Side-chain changes in a nanobody directed at a PBDC1 homolog

The target was the PBDC1 homolog from Ustilaginomycotina.

Target sequence: MSTGTFDANKAQNLPEIEKQMAVRCVEHAQTYWNLLEKIKPSTLRLTKLDDEMYEDFQASFPEFAESTDPKSVLKINEEAMKSPDGKEKWRVFINKYENKVADFNFGTLIRTDSSDEYTQFNTTFVTRLQFYVYEIARCRRGLNDWVYEKAQKEAAKEKAKKAAAGSK

Starting nanobody, numbered sequentially along the chain: QVQLAESGGGLVQPGGSLRLSCSASGGRGIIIIMGWYRQAPGKQRELVASIESVISDSTNYADSVKGRFTISRDNVEKRVYLEMNNLKPEDTAVYYCNALMLRGEYWGQGTQVTVSS

Modelled complex:
């Protein structure tokens, strides 16, 4: 891909453009997953505005407030999110950040269920703003820490396996 | 790595129908595009249909099969299907399932579709 500038001739090849967008979404998901494996997620900051966004999220969506239900963000209800009422409520929320978060409306992939991995069947396509507020909540509430802990256990297991193989 | 398994091929008369199925197992990661390719004897492998499932279920079809074939994805069954209707002798080929991931393309072993009287 040359410069990321939209070529008029390439606009007529919508399937290829959509393919490139999908690749970038998967790349972002892989990068984020690697971050969750490397750094304990409950300590992560995802944006400069995490505190503001988290409080606004909880105020705007009281059903997702920690005081209401700390596990409310564990699994995304796609039907509710993509319903006409859900779309309108999210549109209003997301647009508050148009001039505050540079990639606020970019498309990306979020795990539908934070107790499972990024798989073909555990992803939802959302805006970056939706991704941030859900993942900030998931991280702060400890719902992602298992990813880091599993990665630490797997690294220790692989180290032990190499040590055993080398001793023979 | 991901492994692809096709099923549903066979012998059918002209005008008949078949439904091919592809499942993906093993490996880790997100499949960006799944598709069906076919190769007739003495010809190059060609795209038949594909489905992009990351953003939407956008589909793409070869001109020769538009209106007759339908690709679809079933997240519950974890399968991709190719419904082939109004089959013609020129549809005779080995049909291969294909998956595009960040790390590259993966192919099934193929399933034979034969359309003859």
């Amino acid at each position: 891909m040359s410069t990321g500038t939209f070529d008029a001739n390439k606009a007529q090849n919508l399937p290829e453009i959509e393919k490139q967008m999908a690749v970038r979404c998967v790349e972002h998901a892989q990068t984020y997953w690697n971050l969750l494996e490397k750094i304990k997620p409950s300590t992560l900051r995802l944006t400069k505005l995490d505190d503001e966004m988290y409080e606004d999220f909880q105020a705007s969506f009281p059903e997702f407030a920690e005081s209401t239900d700390p596990k409310s963000v564990l699994k995304i209800n796609e039907e509710a999110m993509k319903s006409p009422d859900g779309k309108e409520k999210w549109r209003v929320f997301i647009n508050k950040y148009e001039n505050k978060v540079a990639d606020f409306n970019f498309g990306t992939l979020i795990r539908t269920d934070s107790s499972d991995e990024y798989t073909q069947f555990n992803t939802t396509f959302v805006t970056r703003l939706q991704f941030y507020v859900y993942e900030i909540a998931r991280c702060r509430r400890g719902l992602n820490d298992w990813v880091y802990e599993k990665a630490q256990k797997e690294a220790a297991k692989e180290k032990a396996k190499k040590a055993a193989a080398g001793s023979k | 790595q991901v492994q692809l398994a096709e099923s549903g091929g066979g012998l059918v008369q002209p005008g008949g129908s078949l439904r091919l199925s592809c499942s993906a197992s093993g490996g880790r990661g997100i499949i960006i595009i799944m598709g069906w390719y076919r190769q007739a004897p003495g010809k190059q492998r060609e795209l038949v249909a594909s489905i992009e499932s990351v953003i939407s279920d956008s589909t793409n079809y070869a001109d020769s099969v538009k209106g007759r074939f339908t690709i679809s994805r079933d997240n519950v069954e974890k399968r991709v299907y190719l419904e082939m209707n109004n089959l013609k002798p020129e549809d005779t080929a080995v049909y291969y399932c294909n998956a595009l991931m960040l790390r590259g393309e993966y192919w099934g072993q193929g399933t034979q579709v034969t359309v003859s009287s």

All structures and effects on binding described here were computed, and none has been tested by experiment.

The first variant changed the binder's Ile33 to Arg in CDR1 and Leu102 to Tyr in CDR3. Ile33 had rested against target Lys19, and Leu102 against target Val26 and Glu27. The mutations left predicted affinity about the same, and the starting sequence remained the working design. Arg33 hydrogen-bonded to the backbone of target Pro15, while Tyr102 also reached target Val23. These gains may have been offset in CDR2, where Ser53 lost its hydrogen bond to target Gln120.

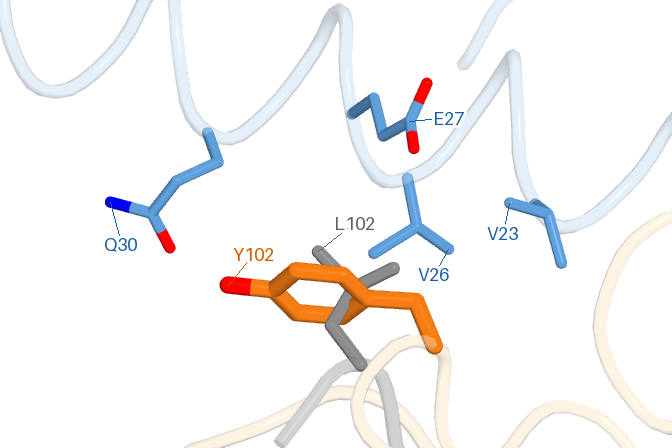
Leu102 to Tyr beside target Val23, Val26 and Glu27, with the old side chain in gray, the new one in orange and target residues in blue. Each close-up shows one of several predicted models, with close polar atoms joined by dashes; the text counts only contacts that most of the models share.

The second variant combined Ser53 to Met and Ser56 to Pro in CDR2 with Leu102 to Pro. The serines had hydrogen-bonded to target Gln120 and Glu18, respectively, and Leu102 had touched target Val26 and Glu27. Predicted affinity improved, and this became the working design. In a shifted pose, Met53 lay against target Gln120 and Phe121, Pro56 against Phe125, and Pro102 against Val23 and Val26. Covering these largely nonpolar surfaces probably outweighed the lost hydrogen bonds, though no single mutation could be credited.

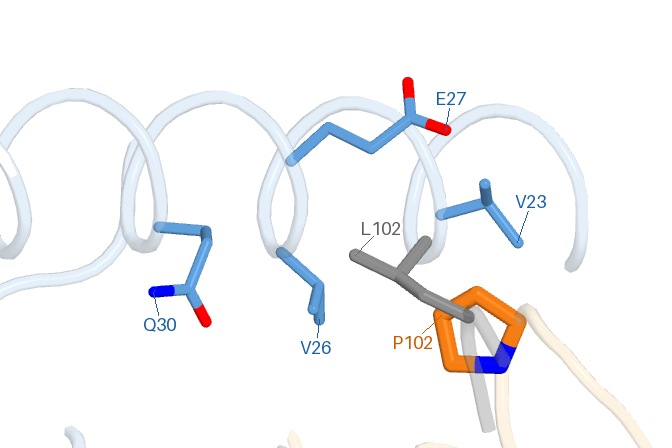
Leu102 to Pro beside target Val23, Val26 and Glu27.

Next came Gly29 to Asp, Met53 to Ser and Ile55 to Val. Gly29 in CDR1 had grazed target Tyr118 and Gln120, Met53 had covered Gln120 and Phe121, and Ile55 in CDR2 had met Met21, Ala22 and Phe125. The prediction was a large regression from the working design, which was kept. No reliable pose emerged to explain it. Losing the methionine's packing, or bringing a carboxylate near the target's acidic Asp116 and Glu117, may have contributed.

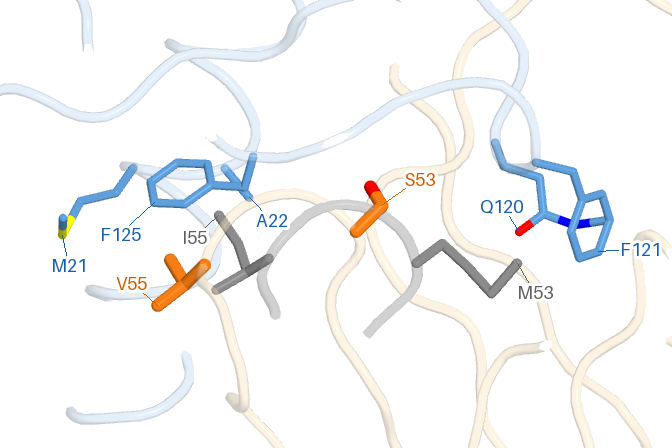
Ile55 to Val and Met53 to Ser, with target Met21, Ala22, Gln120, Phe121 and Phe125.

Ile55 to Val was then paired with Asp57 to Glu in CDR2 and Leu100 to Glu in CDR3. Ile55 had contacted target Met21, Ala22 and Phe125, Asp57 had no steady partner, and Leu100 had leaned on target Lys19. All told, the variant was predicted to bind more strongly, and it became the working design. Val55 kept the same neighbors and Glu57 stayed unengaged, but Glu100 formed a salt bridge with Lys19. That charge pairing was the likeliest source of the gain, which came despite a lost bridge between framework Lys78 and target Asp116.

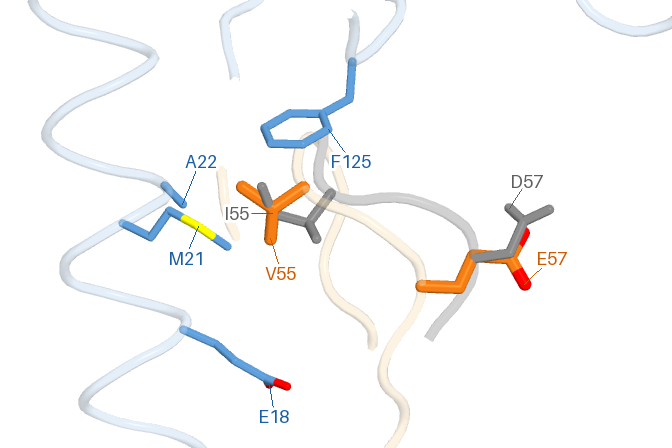
Ile55 to Val and Asp57 to Glu, with target Glu18, Met21, Ala22 and Phe125.

Two CDR1 mutations followed, Ile30 to Val and Ile32 to Leu. Ile30 had nestled among target Val26, Tyr118, Thr119 and Gln120, and Ile32 had touched target Ala22. The modeled complex was likely far looser than that of the working design, and both isoleucines were kept. Val30 retained its partners and Leu32 added target Val23 and Val26, but the pose moved. Val55 lost target Met21, and both it and Pro56 left target Phe125. Even conservative changes in CDR1 could apparently disturb the seating of CDR2.

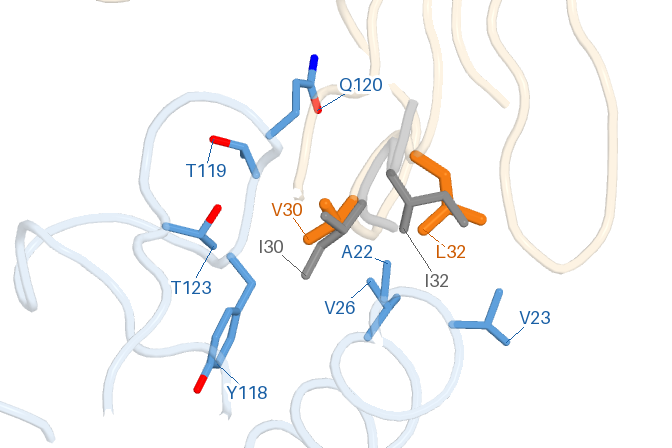
Ile30 to Val and Ile32 to Leu, with target Ala22, Val23, Val26, Tyr118, Thr119 and Gln120.

Another CDR1 variant changed Ile31 to Asn and Ile32 to Trp. Ile31 had lain against target Gln120 and made a backbone hydrogen bond to it, while Ile32 had contacted target Ala22. Swapped into the working design, the pair severely impaired predicted binding and was dropped. Asn31 added a hydrogen bond to Gln120, and Trp32 spread across target Lys19, Ala22 and Val23. The binder shifted, however, losing its hold on target Phe125 and the salt bridge from Glu100. The new local contacts probably could not repay those losses.

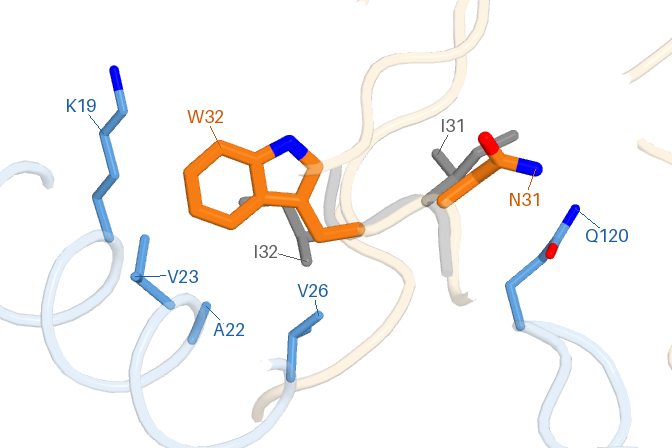
Ile32 to Trp and Ile31 to Asn, with target Lys19, Ala22, Val23 and Gln120.

Ile31 to Leu and Met53 to Tyr altered two binder residues that shared target Gln120, with Met53 also touching target Phe121. The mutations badly compromised predicted affinity and were not carried forward. The model gave no dependable pose. A rigid aromatic ring may have fitted poorly where flexible methionine had lain, but the two changes were not separated here.

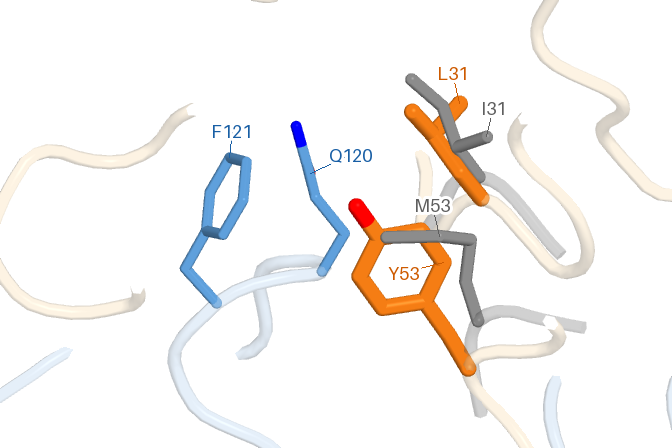
Met53 to Tyr and Ile31 to Leu beside target Gln120 and Phe121.

In CDR2, Val54 to Trp was combined with Pro56 to Ala. Val54 had sat among target Ala22, Leu109 and Gln120, and Pro56 on target Phe125. Predicted affinity fell far below that of the working design, which stayed in place. No arrangement of the complex could be trusted, so the cause was uncertain. Tryptophan was plausibly too large for the space that valine had filled.

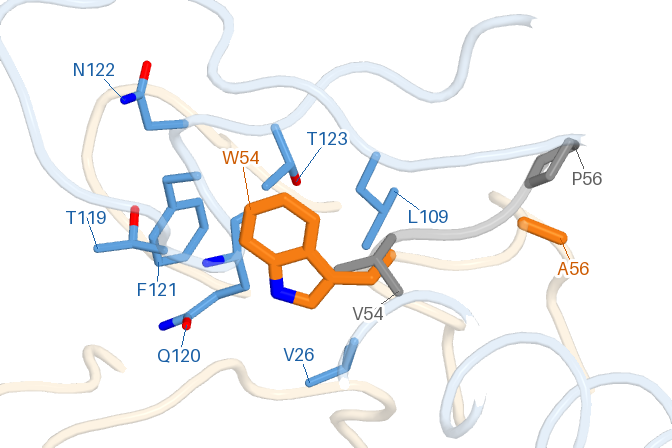
Val54 to Trp and Pro56 to Ala overlaid on the working design's pose, with target Val26, Leu109, Gln120 and Phe121.

The following variant carried Gly29 to Arg, Glu52 to Ser and Val55 to Ile. Gly29 had brushed target Gln120, Glu52 in CDR2 had stood near the like charge of target Glu18, and Val55 had touched target Met21, Ala22 and Phe125. The prediction showed little change, and the working design was retained. Arg29 remained peripheral, Ser52 had no steady partner, and Ile55 kept Met21 and Phe125. Any relief of charge repulsion may have been canceled by the loss of Ile31's backbone hydrogen bond to target Gln120.

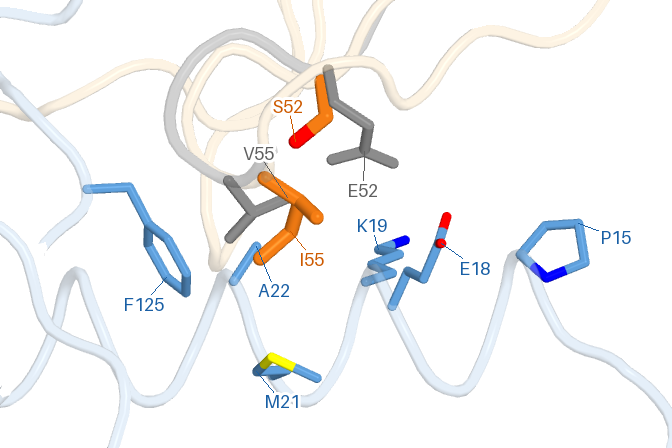
Val55 to Ile and Glu52 to Ser, with target Glu18, Met21, Ala22 and Phe125.

Arg28 to Phe in CDR1 was tested with Glu52 to Gln. Arg28 had only skimmed target Trp33 and Glu37, and Glu52 had been close to target Glu18. Overall, the variant was expected to bind more weakly and was set aside. Phe28 found no steady contact, and Gln52 lay only loosely near target Pro15, Glu18, Lys19 and Ala22. The contacts did not explain the decline, although Arg28 may have offered some attraction to acidic target residues.

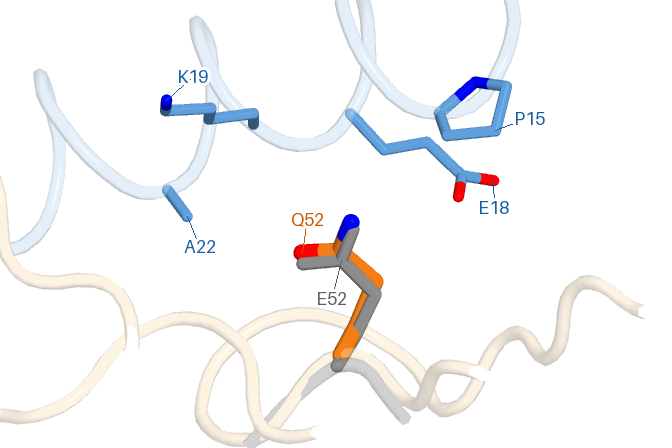
Glu52 to Gln beside target Pro15, Glu18, Lys19 and Ala22.

Val55 to Asn and Ser58 to Lys both fell in CDR2. Val55 had lain against target Met21, Ala22 and Phe125, whereas Ser58 had scarcely reached target Glu18. The resulting complex was predicted to be much looser, so the working design stood. Lys58 formed a salt bridge with Glu18, but Asn55 made no steady contact, and in the shifted pose Pro56 left Phe125. A polar amide was probably a poor match for this hydrophobic patch.

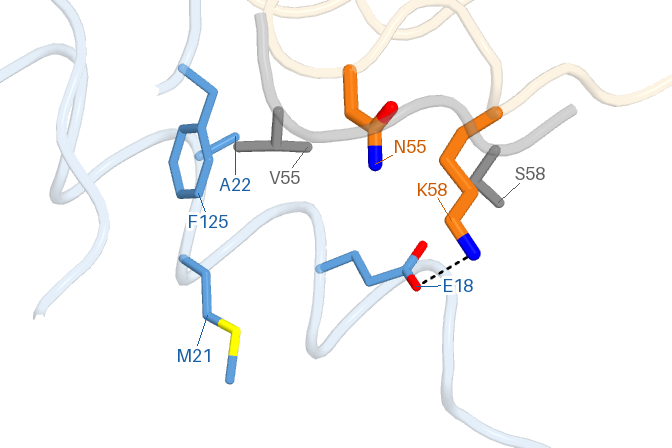
Val55 to Asn and Ser58 to Lys, with target Glu18, Met21, Ala22 and Phe125.

Gly29 to Thr, Ile31 to His and Ser58 to His came next. Gly29 and Ser58 had lightly touched target Gln120 and Glu18, respectively, while Ile31 had held Gln120 through packing and a backbone hydrogen bond. In the working design, these changes greatly weakened predicted binding, and none was kept. Thr29 and His31 preserved the old contacts, and His58 had no steady partner. The pose moved, separating Val55 from target Ala22 and breaking a hydrogen bond from framework Arg73 to the Gln120 backbone. That displacement was a plausible cause, though its trigger was unclear.

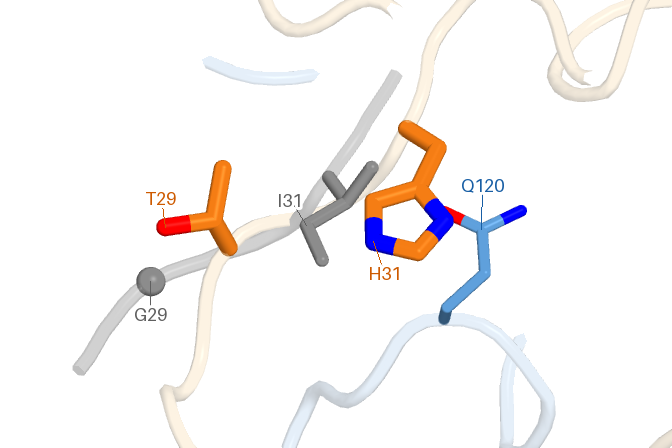
Ile31 to His and Gly29 to Thr beside target Gln120.

Ile31 to Leu was then combined with Pro56 to Gly. Ile31 had engaged target Gln120, and Pro56 had rested on target Phe125. The mutations boosted predicted affinity, and the variant became the working design. Leu31 preserved both the packing and the backbone hydrogen bond. Gly56 gave up Phe125, but Ser58 gained a backbone hydrogen bond to target Glu18, perhaps because glycine let the loop relax. The tolerance of Leu31 here also cast suspicion on Tyr53 in their earlier pairing.

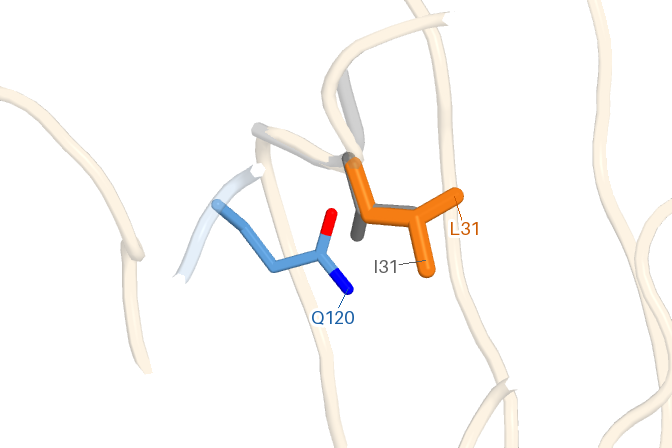
Ile31 to Leu beside target Gln120.

Another variant introduced Arg28 to Ala, Ile32 to Leu and Ser58 to Asn. In the working design, Arg28 had formed a salt bridge with target Glu37, Ile32 had touched target Lys19 and Ala22, and Ser58 had hydrogen-bonded to target Glu18. Predicted affinity diminished sharply, and the mutations were discarded. With no credible pose, the loss could not be assigned, although every variant replacing Ile32 had now fared much worse.

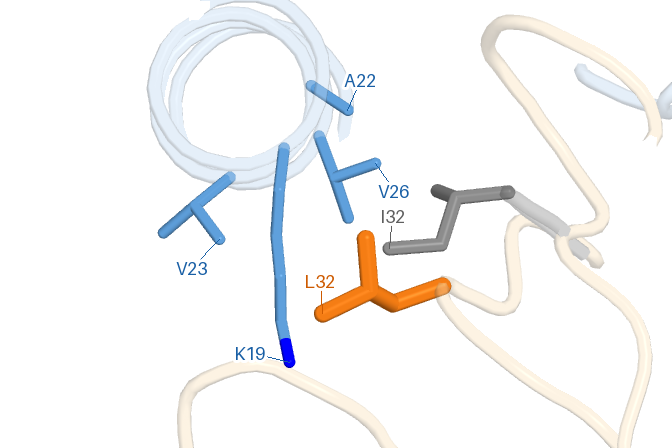
Ile32 to Leu beside target Lys19, Ala22, Val23 and Val26.

Gly56 to Pro was tried alongside Met101 to Asp in CDR3. Gly56 had grazed target Glu18, and Met101 had made no steady contact. The prediction was a regression, and the working design was kept. Pro56 regained target Phe125 and Asp101 stayed unengaged, but Ser58 lost its hydrogen bonds to Glu18 and Ile33 left target Lys19. This fitted the idea that glycine helped Ser58 reach Glu18, although Asp101 may also have mattered.

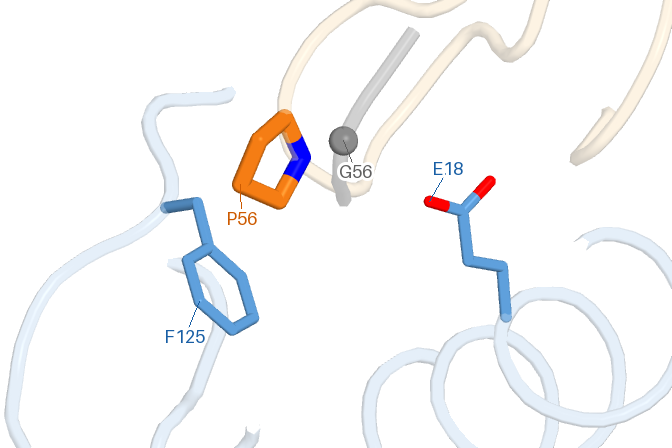
Gly56 to Pro beside target Glu18 and Phe125.

The best design carried Leu31, Met53, Val55, Gly56, Glu57, Glu100 and Pro102. It was predicted to bind far better than the starting nanobody, with a confidently modeled interface.

Final sequence: QVQLAESGGGLVQPGGSLRLSCSASGGRGILIIMGWYRQAPGKQRELVASIEMVVGESTNYADSVKGRFTISRDNVEKRVYLEMNNLKPEDTAVYYCNAEMPRGEYWGQGTQVTVSS

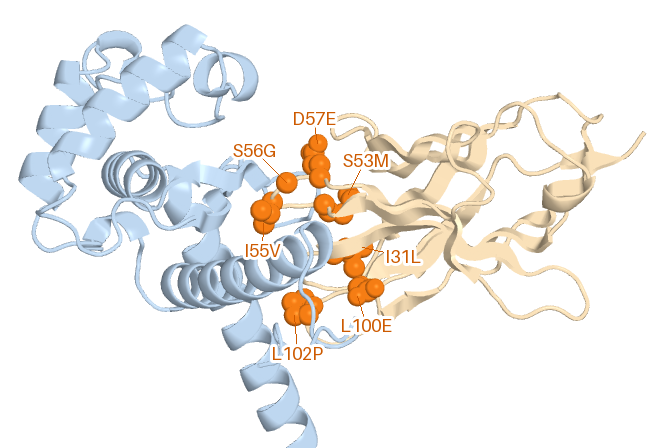
The final complex, with the target in pale blue, the binder in pale orange and side chains that differ from the start as orange spheres.

The predictions favored a core of aliphatic binder side chains: Ile30 against target Val26 and Tyr118, Ile32 and Val54 against Ala22, Val or Ile at 55 against Met21 and Phe125, and Pro102 against Val23 and Val26. Target Gln120 was held by Leu or Ile at 31, Met53 and framework Arg73, while target Phe121 was covered by Met53 and framework Asn75 and Lys78. Around this core, the favored polar pairings were Glu100 with target Lys19, Arg28 with target Glu37, and Ser58 with target Glu18, supported by a flexible Gly56.

The predictions argued against replacing Ile32, placing large aromatic rings at 53 or 54, or putting polar residues at 31 or 55, though each was tested only alongside other mutations. Removing the like charge at binder Glu52 brought no evident benefit. Above all, they favored keeping CDR1 and CDR2 seated together, since a new hydrogen bond or salt bridge did not compensate when CDR2 slipped from its hydrophobic patch.